The starting design was a nanobody that sat against a largely helical stretch of a CHCH domain-containing protein from Dictyosteliales, touching it with all three CDRs and part of the framework.

Target: MSSSNNSSGFVKNENRRPPPTMCDSVRAASLKCSETNSKYDCKIFFEAATKCRSEKTKLDDEEKTIKKYLNDELTEPQRISLQNRIDEIKSIKSKQYPVPN

Starting nanobody: EVQLQESGGGLVQAGGSLRLSCAASGSTVSKYIMGWYRQAPGKQREVVAVIFLTDATQYVDSVKGRFTISRDNAKNTVYLQMNSLKPEDTAVYYCNVLVLSGSIPNEWGKGTLVTVSS

Here is the predicted structure of the unmutated complex.
Amino acid sequence: MSSSNNSSGFVKNENRRPPPTMCDSVRAASLKCSETNSKYDCKIFFEAATKCRSEKTKLDDEEKTIKKYLNDELTEPQRISLQNRIDEIKSIKSKQYPVPN
Amino acid sequence: EVQLQESGGGLVQAGGSLRLSCAASGSTVSKYIMGWYRQAPGKQREVVAVIFLTDATQYVDSVKGRFTISRDNAKNTVYLQMNSLKPEDTAVYYCNVLVLSGSIPNEWGKGTLVTVSS
């Protein structure tokens, strides 16, 4: 009861928190909507969260596949192209998926 | 084994358009990373455009906005649409496929010559 709210001003002593995912914001929006609204009114958030997870899975799978090709004998232009795509995938995953209004 | 057959090269005036085709046999193009590369006389082979498994694309800066790589899974073919051609685009253009199945060497077409006259 006395620990009802105290998030502000406290000191964290954590080794590591999990890295953010690109779907954190859309998932949080869906959960927040569900606290005060009907499932029907929150459908747009549920669908956005689902689409985000699908897109993340596609990007993860592509990154794994490209890394397998990097272990083959490649010409230098091919290696650069594959590495550039890996970097692009990481950049996409480091940003938050759009939260619908 | 995947075999590649290129077509669509030729002579065109500056400002013109060509569409290169690379037909694959032996497997579906949707399962590969495919690309177009070019080699001008006296220069090293350079990447022009690549299409990845998710249909994401990359282009060298000098062709962005002018060239488009695409694939047609029904025809098992990858295309390079080349618009607003410049004399600097003159080169032999090669199709490439990276095979998903591991240690098999990647495959190249024999090339098709594109000449852009001023």
């Amino acid at each position: 009861m006395s620990s009802s709210n105290n998030s502000s001003g406290f000191v964290k002593n954590e080794n590591r928190r999990p890295p953010p995912t690109m779907c954190d914001s859309v998932r949080a929006a869906s959960l927040k909507c569900s606290e005060t609204n009907s499932k029907y009114d929150c459908k747009i958030f549920f669908e956005a969260a689902t689409k985000c997870r699908s897109e993340k899975t596609k990007l993860d799978d592509e990154e794994k596949t490209i890394k397998k090709y990097l272990n083959d004998e490649l010409t230098e232009p091919q290696r650069i192209s594959l590495q550039n795509r890996i970097d692009e995938i990481k950049s996409i995953k480091s940003k938050q998926y759009p939260v619908p209004n | 084994e995947v075999q590649l057959q290129e077509s669509g090269g030729g002579l065109v005036q500056a400002g013109g358009s060509l569409r290169l085709s690379c037909a694959a046999s032996g497997s579906t193009v949707s399962k590969y990373i495919m690309g177009w590369y070019r080699q001008a006389p006296g220069k090293q082979r350079e990447v022009v455009a690549v299409i990845f498994l998710t249909d994401a694309t990359q282009y060298v800066d000098s062709v962005k906005g002018r060239f488009t790589i695409s694939r047609d899974n029904a025809k098992n073919t990858v295309y390079l649409q080349m618009n607003s051609l410049k004399p600097e685009d003159t080169a032999v253009y090669y199709c490439n496929v990276l095979v998903l199945s591991g240690s098999i060497p990647n495959e190249w077409g024999k090339g098709t010559l594109v000449t852009v006259s001023s």

Residues are numbered sequentially along each chain, not by an antibody scheme. All structures and effects on binding were computed, and none was measured.

The nanobody's I33, L98 and L100 gathered around target Y69. In CDR2, F52 lay against target I66 and R85, while T54 hydrogen-bonded to target E62 and R85, and Q58 to target S81. Target Q78 formed hydrogen bonds with N96 and N106 of CDR3 and rested against framework residues Y37 and W108.

The first design made the edits K31N and V99R. K31, in CDR1, had only grazed target Y69, and V99, in CDR3, had hydrogen-bonded to it through the backbone. This design was predicted to bind better and became the incumbent. Both new residues merely brushed Y69, but L98 now reached target L74 and N106 gained a hydrogen bond to the backbone of target E73. The benefit may have come from CDR3 settling differently, though neither edit can be credited alone.

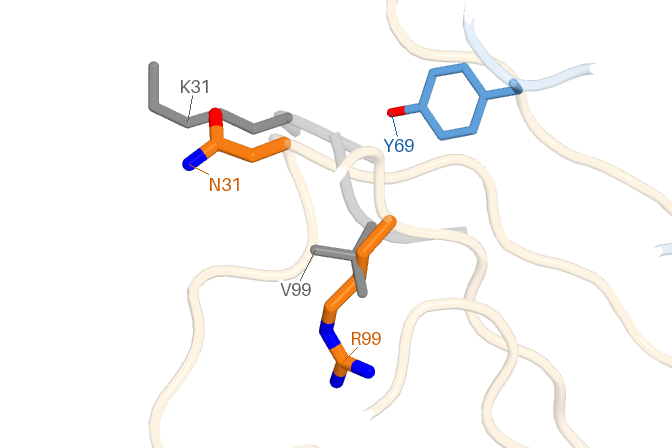
V99R and K31N beside target Y69, with old side chains in gray, new ones in orange and target residues in blue. Only one of the repeated predictions is pictured each time, with dashes for its possible hydrogen bonds; the text follows the consensus of the predictions, so the two can differ.

Next came F52H and T54E in CDR2. F52 had packed against target I66, L82 and R85, and T54 had hydrogen-bonded to target E62. Predicted binding was far worse, and no reliable pose emerged. Histidine probably suited the greasy patch less well than phenylalanine, and glutamate would have put a negative charge beside E62.

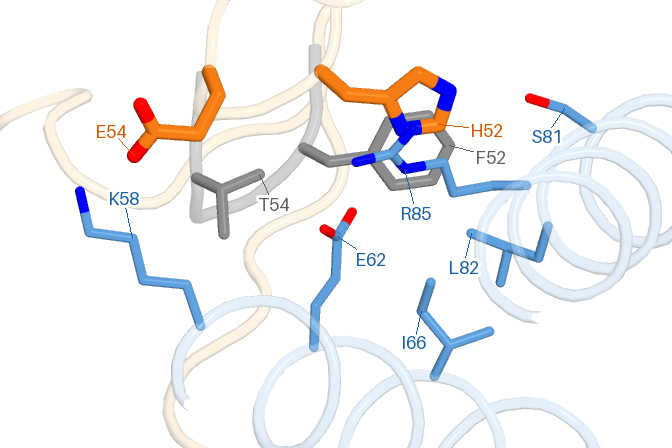
F52H and T54E, with target E62, I66, L82 and R85.

F52L changed the same ring, this time alongside L100K in CDR3, where the leucine had rested on target K68 and Y69. The pair was predicted to bind far worse and could not be placed with confidence. Leucine may have covered less of the patch than the ring did, and the new lysine may have been repelled by K68.

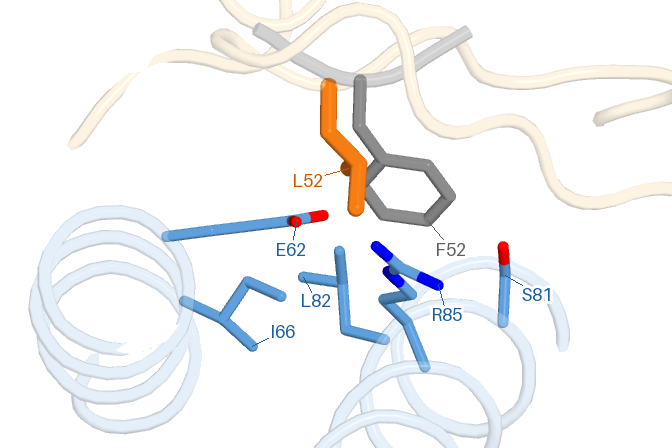
F52L among target I66, L82 and R85.

L53T and T54S altered adjacent CDR2 residues. L53 had lightly touched target T65 and Y69, while T54 held target E62. The model predicted better binding, and this became the incumbent, carrying N31 and R99 with it. S54 kept the hydrogen bond and packing with E62, and T53 skimmed E62, T65 and Y69. Such similar contacts do not explain the gain, although shedding a little-used hydrophobic side chain while keeping the hydroxyl at 54 was chemically reasonable.

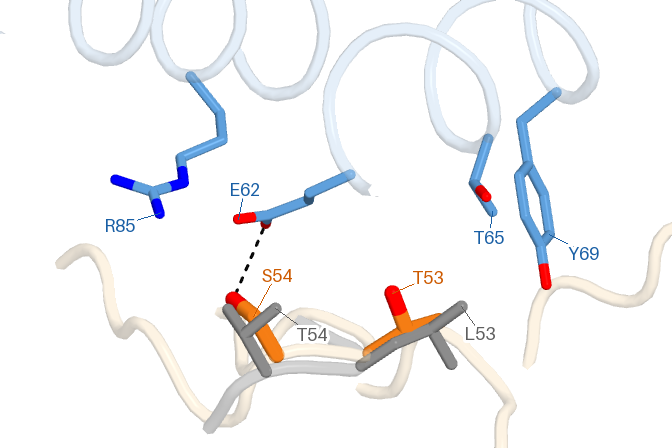
T54S and L53T near target E62, T65 and Y69.

Another design combined Q58F with L98V. Q58, in CDR2, had hydrogen-bonded to both the side chain and backbone of target S81, and L98 had packed on target Y69, L74 and L82. It was predicted to bind far worse, with no dependable pose. Phenylalanine cannot make those hydrogen bonds, and valine was perhaps too short to span the hydrophobic group.

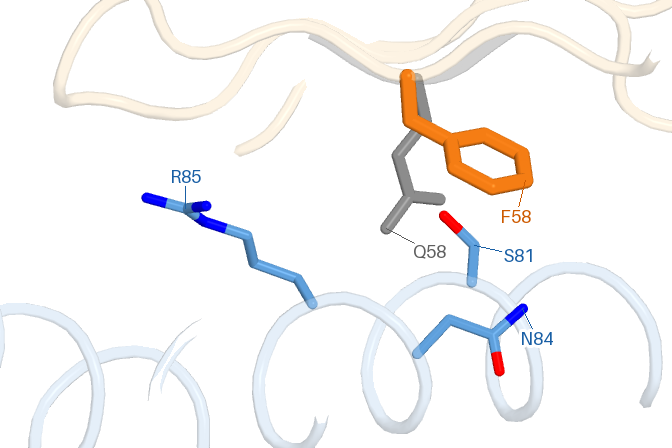
Q58F laid onto the earlier design's pose, near target S81, N84 and R85.

I33Y and L100M replaced two neighbours of target Y69, one in CDR1 and one in CDR3, the latter also touching target K68. Far worse binding was predicted, and the pose was uncertain. Methionine is a mild substitute for leucine, so crowding by the tyrosine was the more obvious suspect, but the edits were not separated.

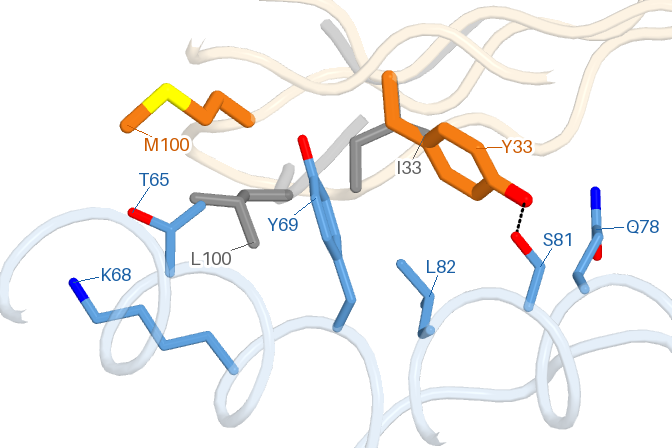
I33Y and L100M around target K68, Y69 and L82.

The same positions, flanking target Y69, were then edited to I33L and L100P. This design too was predicted to bind far worse and had no convincing placement. Proline may have distorted CDR3, and even leucine, with its different branching, might have fitted differently from isoleucine.

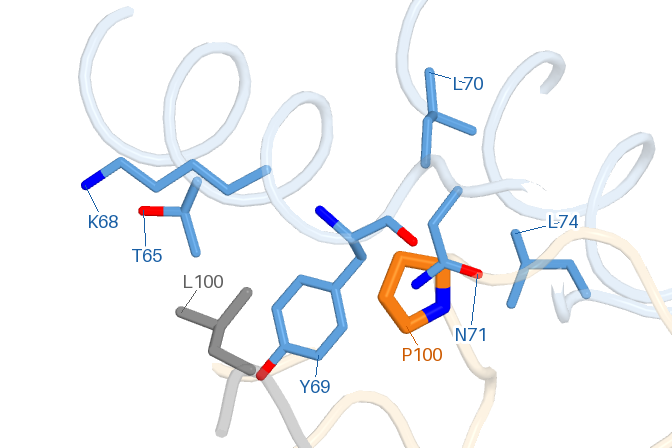
L100P laid onto the earlier design's pose, beside target K68 and Y69.

V50T and S54N both fell in CDR2, where V50 had just reached target S81 and S54 had bonded to and packed on target E62. The prediction was for far worse binding. T50 gained a hydrogen bond to S81, and N54 kept the bond to E62 but not the packing. Meanwhile Q58 gave up its bonds to S81 for the backbone of target N84, binder V47 met S81, and F52 lost target L82. The new hydrogen bonds apparently did not make up for the disturbed arrangement.

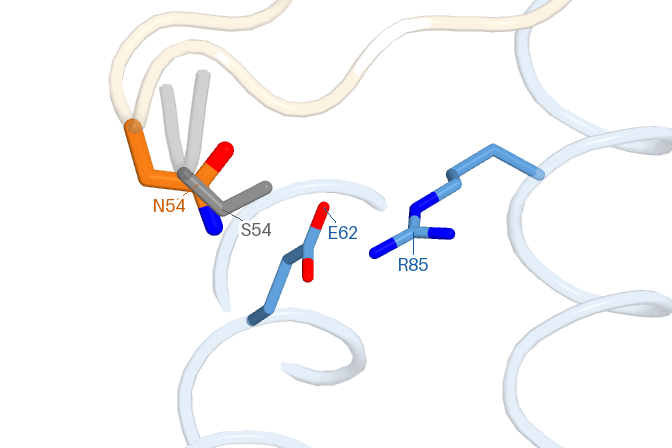
S54N with target E62 and R85.

I33L was then paired with Q58N, changing a contact with target Y69 and the hydrogen bonds to target S81. The result was predicted to bind far worse, without a trustworthy pose. Asparagine kept the amide but may have been too short to reach S81, and I33L could equally have been responsible.

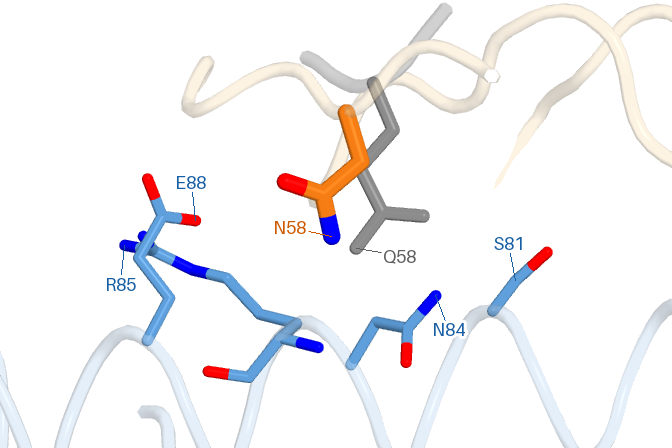
Q58N near target S81, N84 and R85.

Within CDR3, N96H and L100F replaced a hydrogen-bond partner of target Q78 and the leucine on target K68 and Y69. This design was predicted to bind worse. F100 kept the leucine's contacts, but H96 hardly touched Q78. Y37 also lost its hold on Q78, and N106 its bonds to Q78 and target E73. The likeliest cost was the loosening of this polar network.

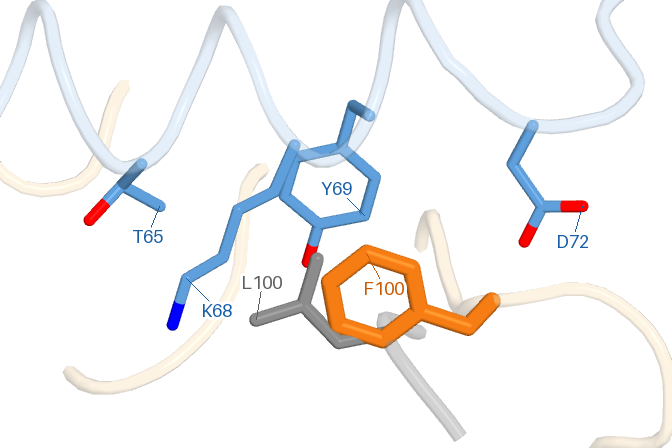
L100F against target K68 and Y69.

F52Q and T53N followed. F52 had covered target I66, L82 and R85, whereas T53 had made only glancing contacts. Binding was predicted to be far worse, and the model settled on no clear pose. As with histidine and leucine, losing the phenyl ring was a plausible cause.

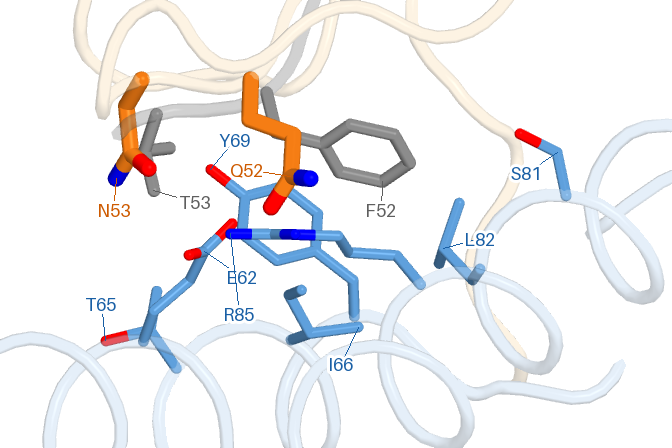
F52Q and T53N laid onto the earlier design's pose, with target T65, I66, L82 and R85.

I33K and A56K put lysines where I33 had met target Y69 and A56, in CDR2, had met target R85. The design was predicted to bind far worse and could not be reliably positioned. One charge would have entered a hydrophobic contact, and the other would have faced a positively charged arginine.

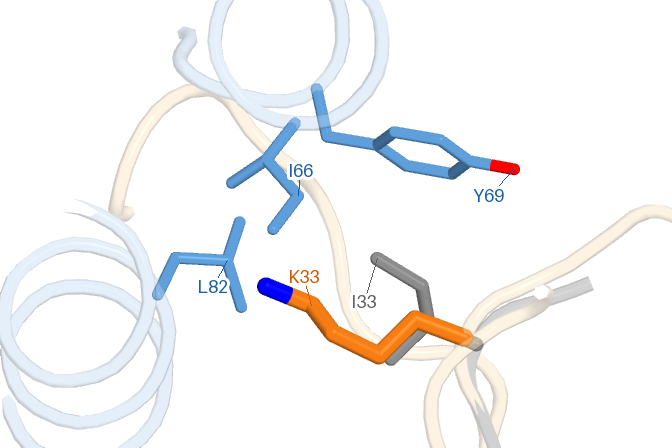
I33K laid onto the earlier design's pose, near target I66, Y69 and L82.

V50L and L98F enlarged the valine near target S81 and the leucine on target Y69, L74 and L82. Here the model predicted far worse binding. L50 packed on S81, and F98 kept Y69 and L82 while exchanging L74 for target Q78. However, Q58 lost its packing and side-chain bond with S81, and F52 lost L82, suggesting that the extra bulk displaced established contacts.

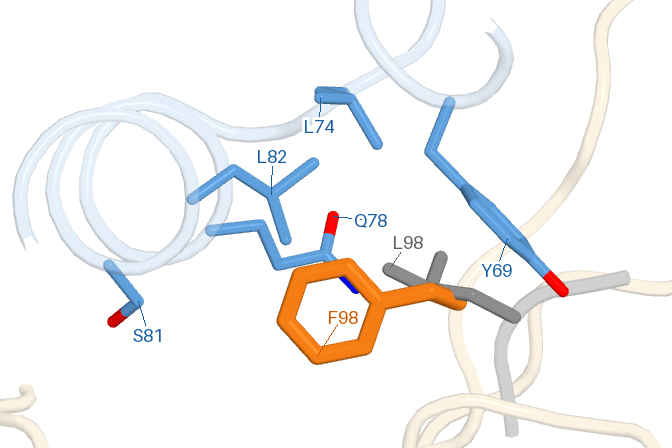
L98F among target Y69, L74, Q78 and L82.

A56Q and L98K changed the alanine against target R85 and the leucine within the target's Y69, L74 and L82 group. Predicted binding was again far worse, with the placement left in doubt. Burying a lysine among those side chains would probably have been costly, whatever the glutamine did.

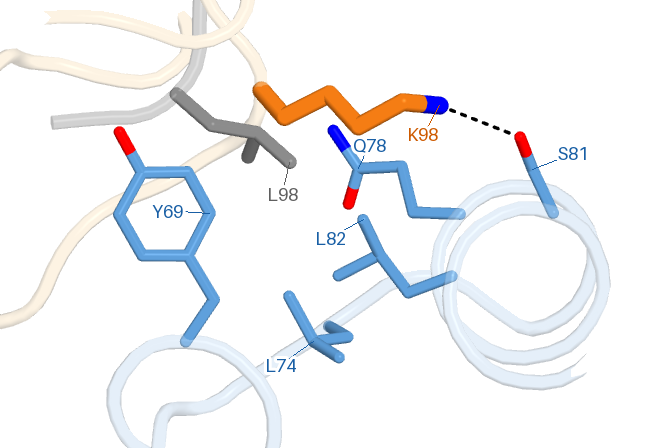
L98K with target Y69, L74 and L82.

I33E and A56V revisited the contacts with target Y69 and R85. This combination was predicted to bind far worse and yielded no credible pose. Glutamate, like the other replacements at 33, may have failed to reproduce isoleucine's fit, and valine may have crowded R85.

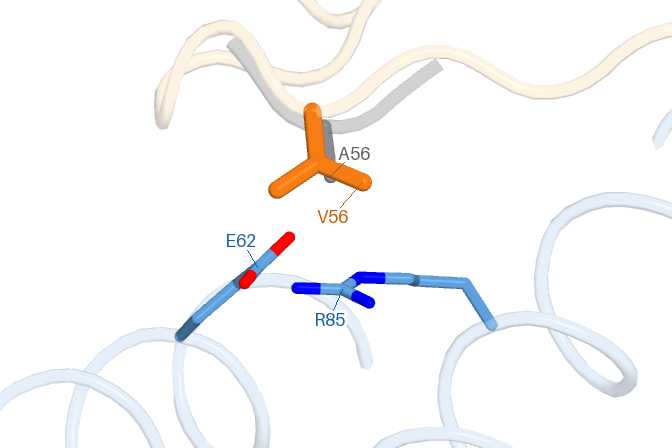
A56V laid onto the earlier design's pose, near target E62 and R85.

I33V and F52H trimmed the residue on target Y69 and replaced the ring on target I66, L82 and R85. The design was predicted to bind far worse, its pose unresolved. Both edits could have weakened hydrophobic packing, and F52H had already appeared in another pair with the same outcome.

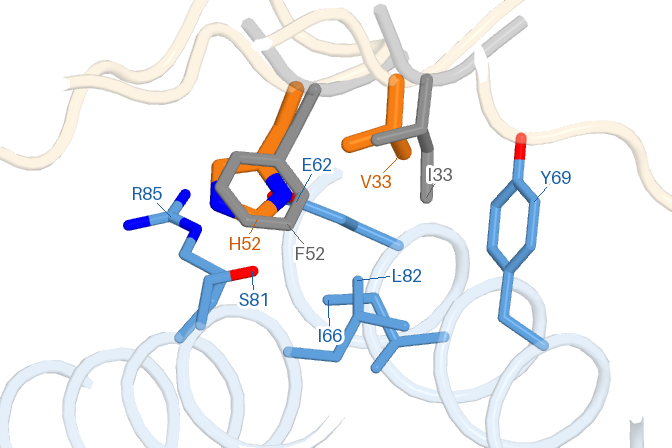
F52H and I33V with target I66, Y69, L82 and R85.

The best design overall carried K31N, L53T, T54S and V99R. It was predicted to bind far better than the start, with a moderately confident interface in which the backbone of N31 hydrogen-bonded to target Y69.

Final nanobody: EVQLQESGGGLVQAGGSLRLSCAASGSTVSNYIMGWYRQAPGKQREVVAVIFTSDATQYVDSVKGRFTISRDNAKNTVYLQMNSLKPEDTAVYYCNVLRLSGSIPNEWGKGTLVTVSS

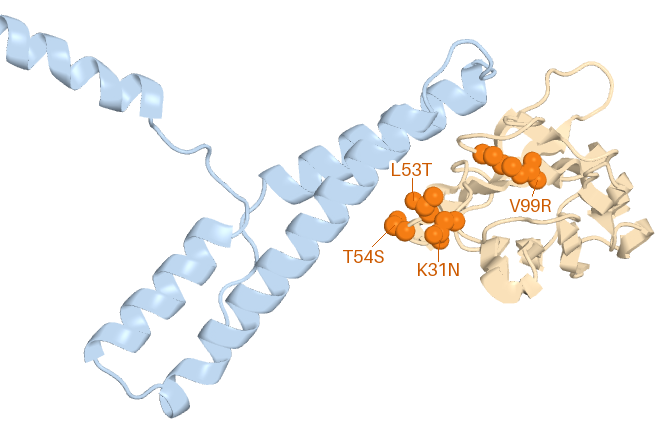
The final complex, with the target in pale blue, the binder in pale orange and side chains that differ from the start as orange spheres.

For this target, the predictions favored closely fitted hydrophobic side chains at the centre of the interface: I33 and L98 against target Y69, with L98 also reaching L74 and L82, L100 on target K68 and Y69, and F52 across target I66, L82 and R85. Around these they favored a small hydroxyl residue at 54 for target E62, alanine at 56 against target R85, glutamine at 58 for target S81, and asparagines at 96 and 106 for target Q78. The gains came with polar edits at the periphery, at 31, 53, 54 and 99. Because edits always came in pairs, individual preferences remain inferences, but the predictions argued against putting charge into the hydrophobic centre, placing like charges beside target E62, K68 or R85, reshaping 33, 52 or 98, and disturbing the hydrogen bonds to target S81 and Q78.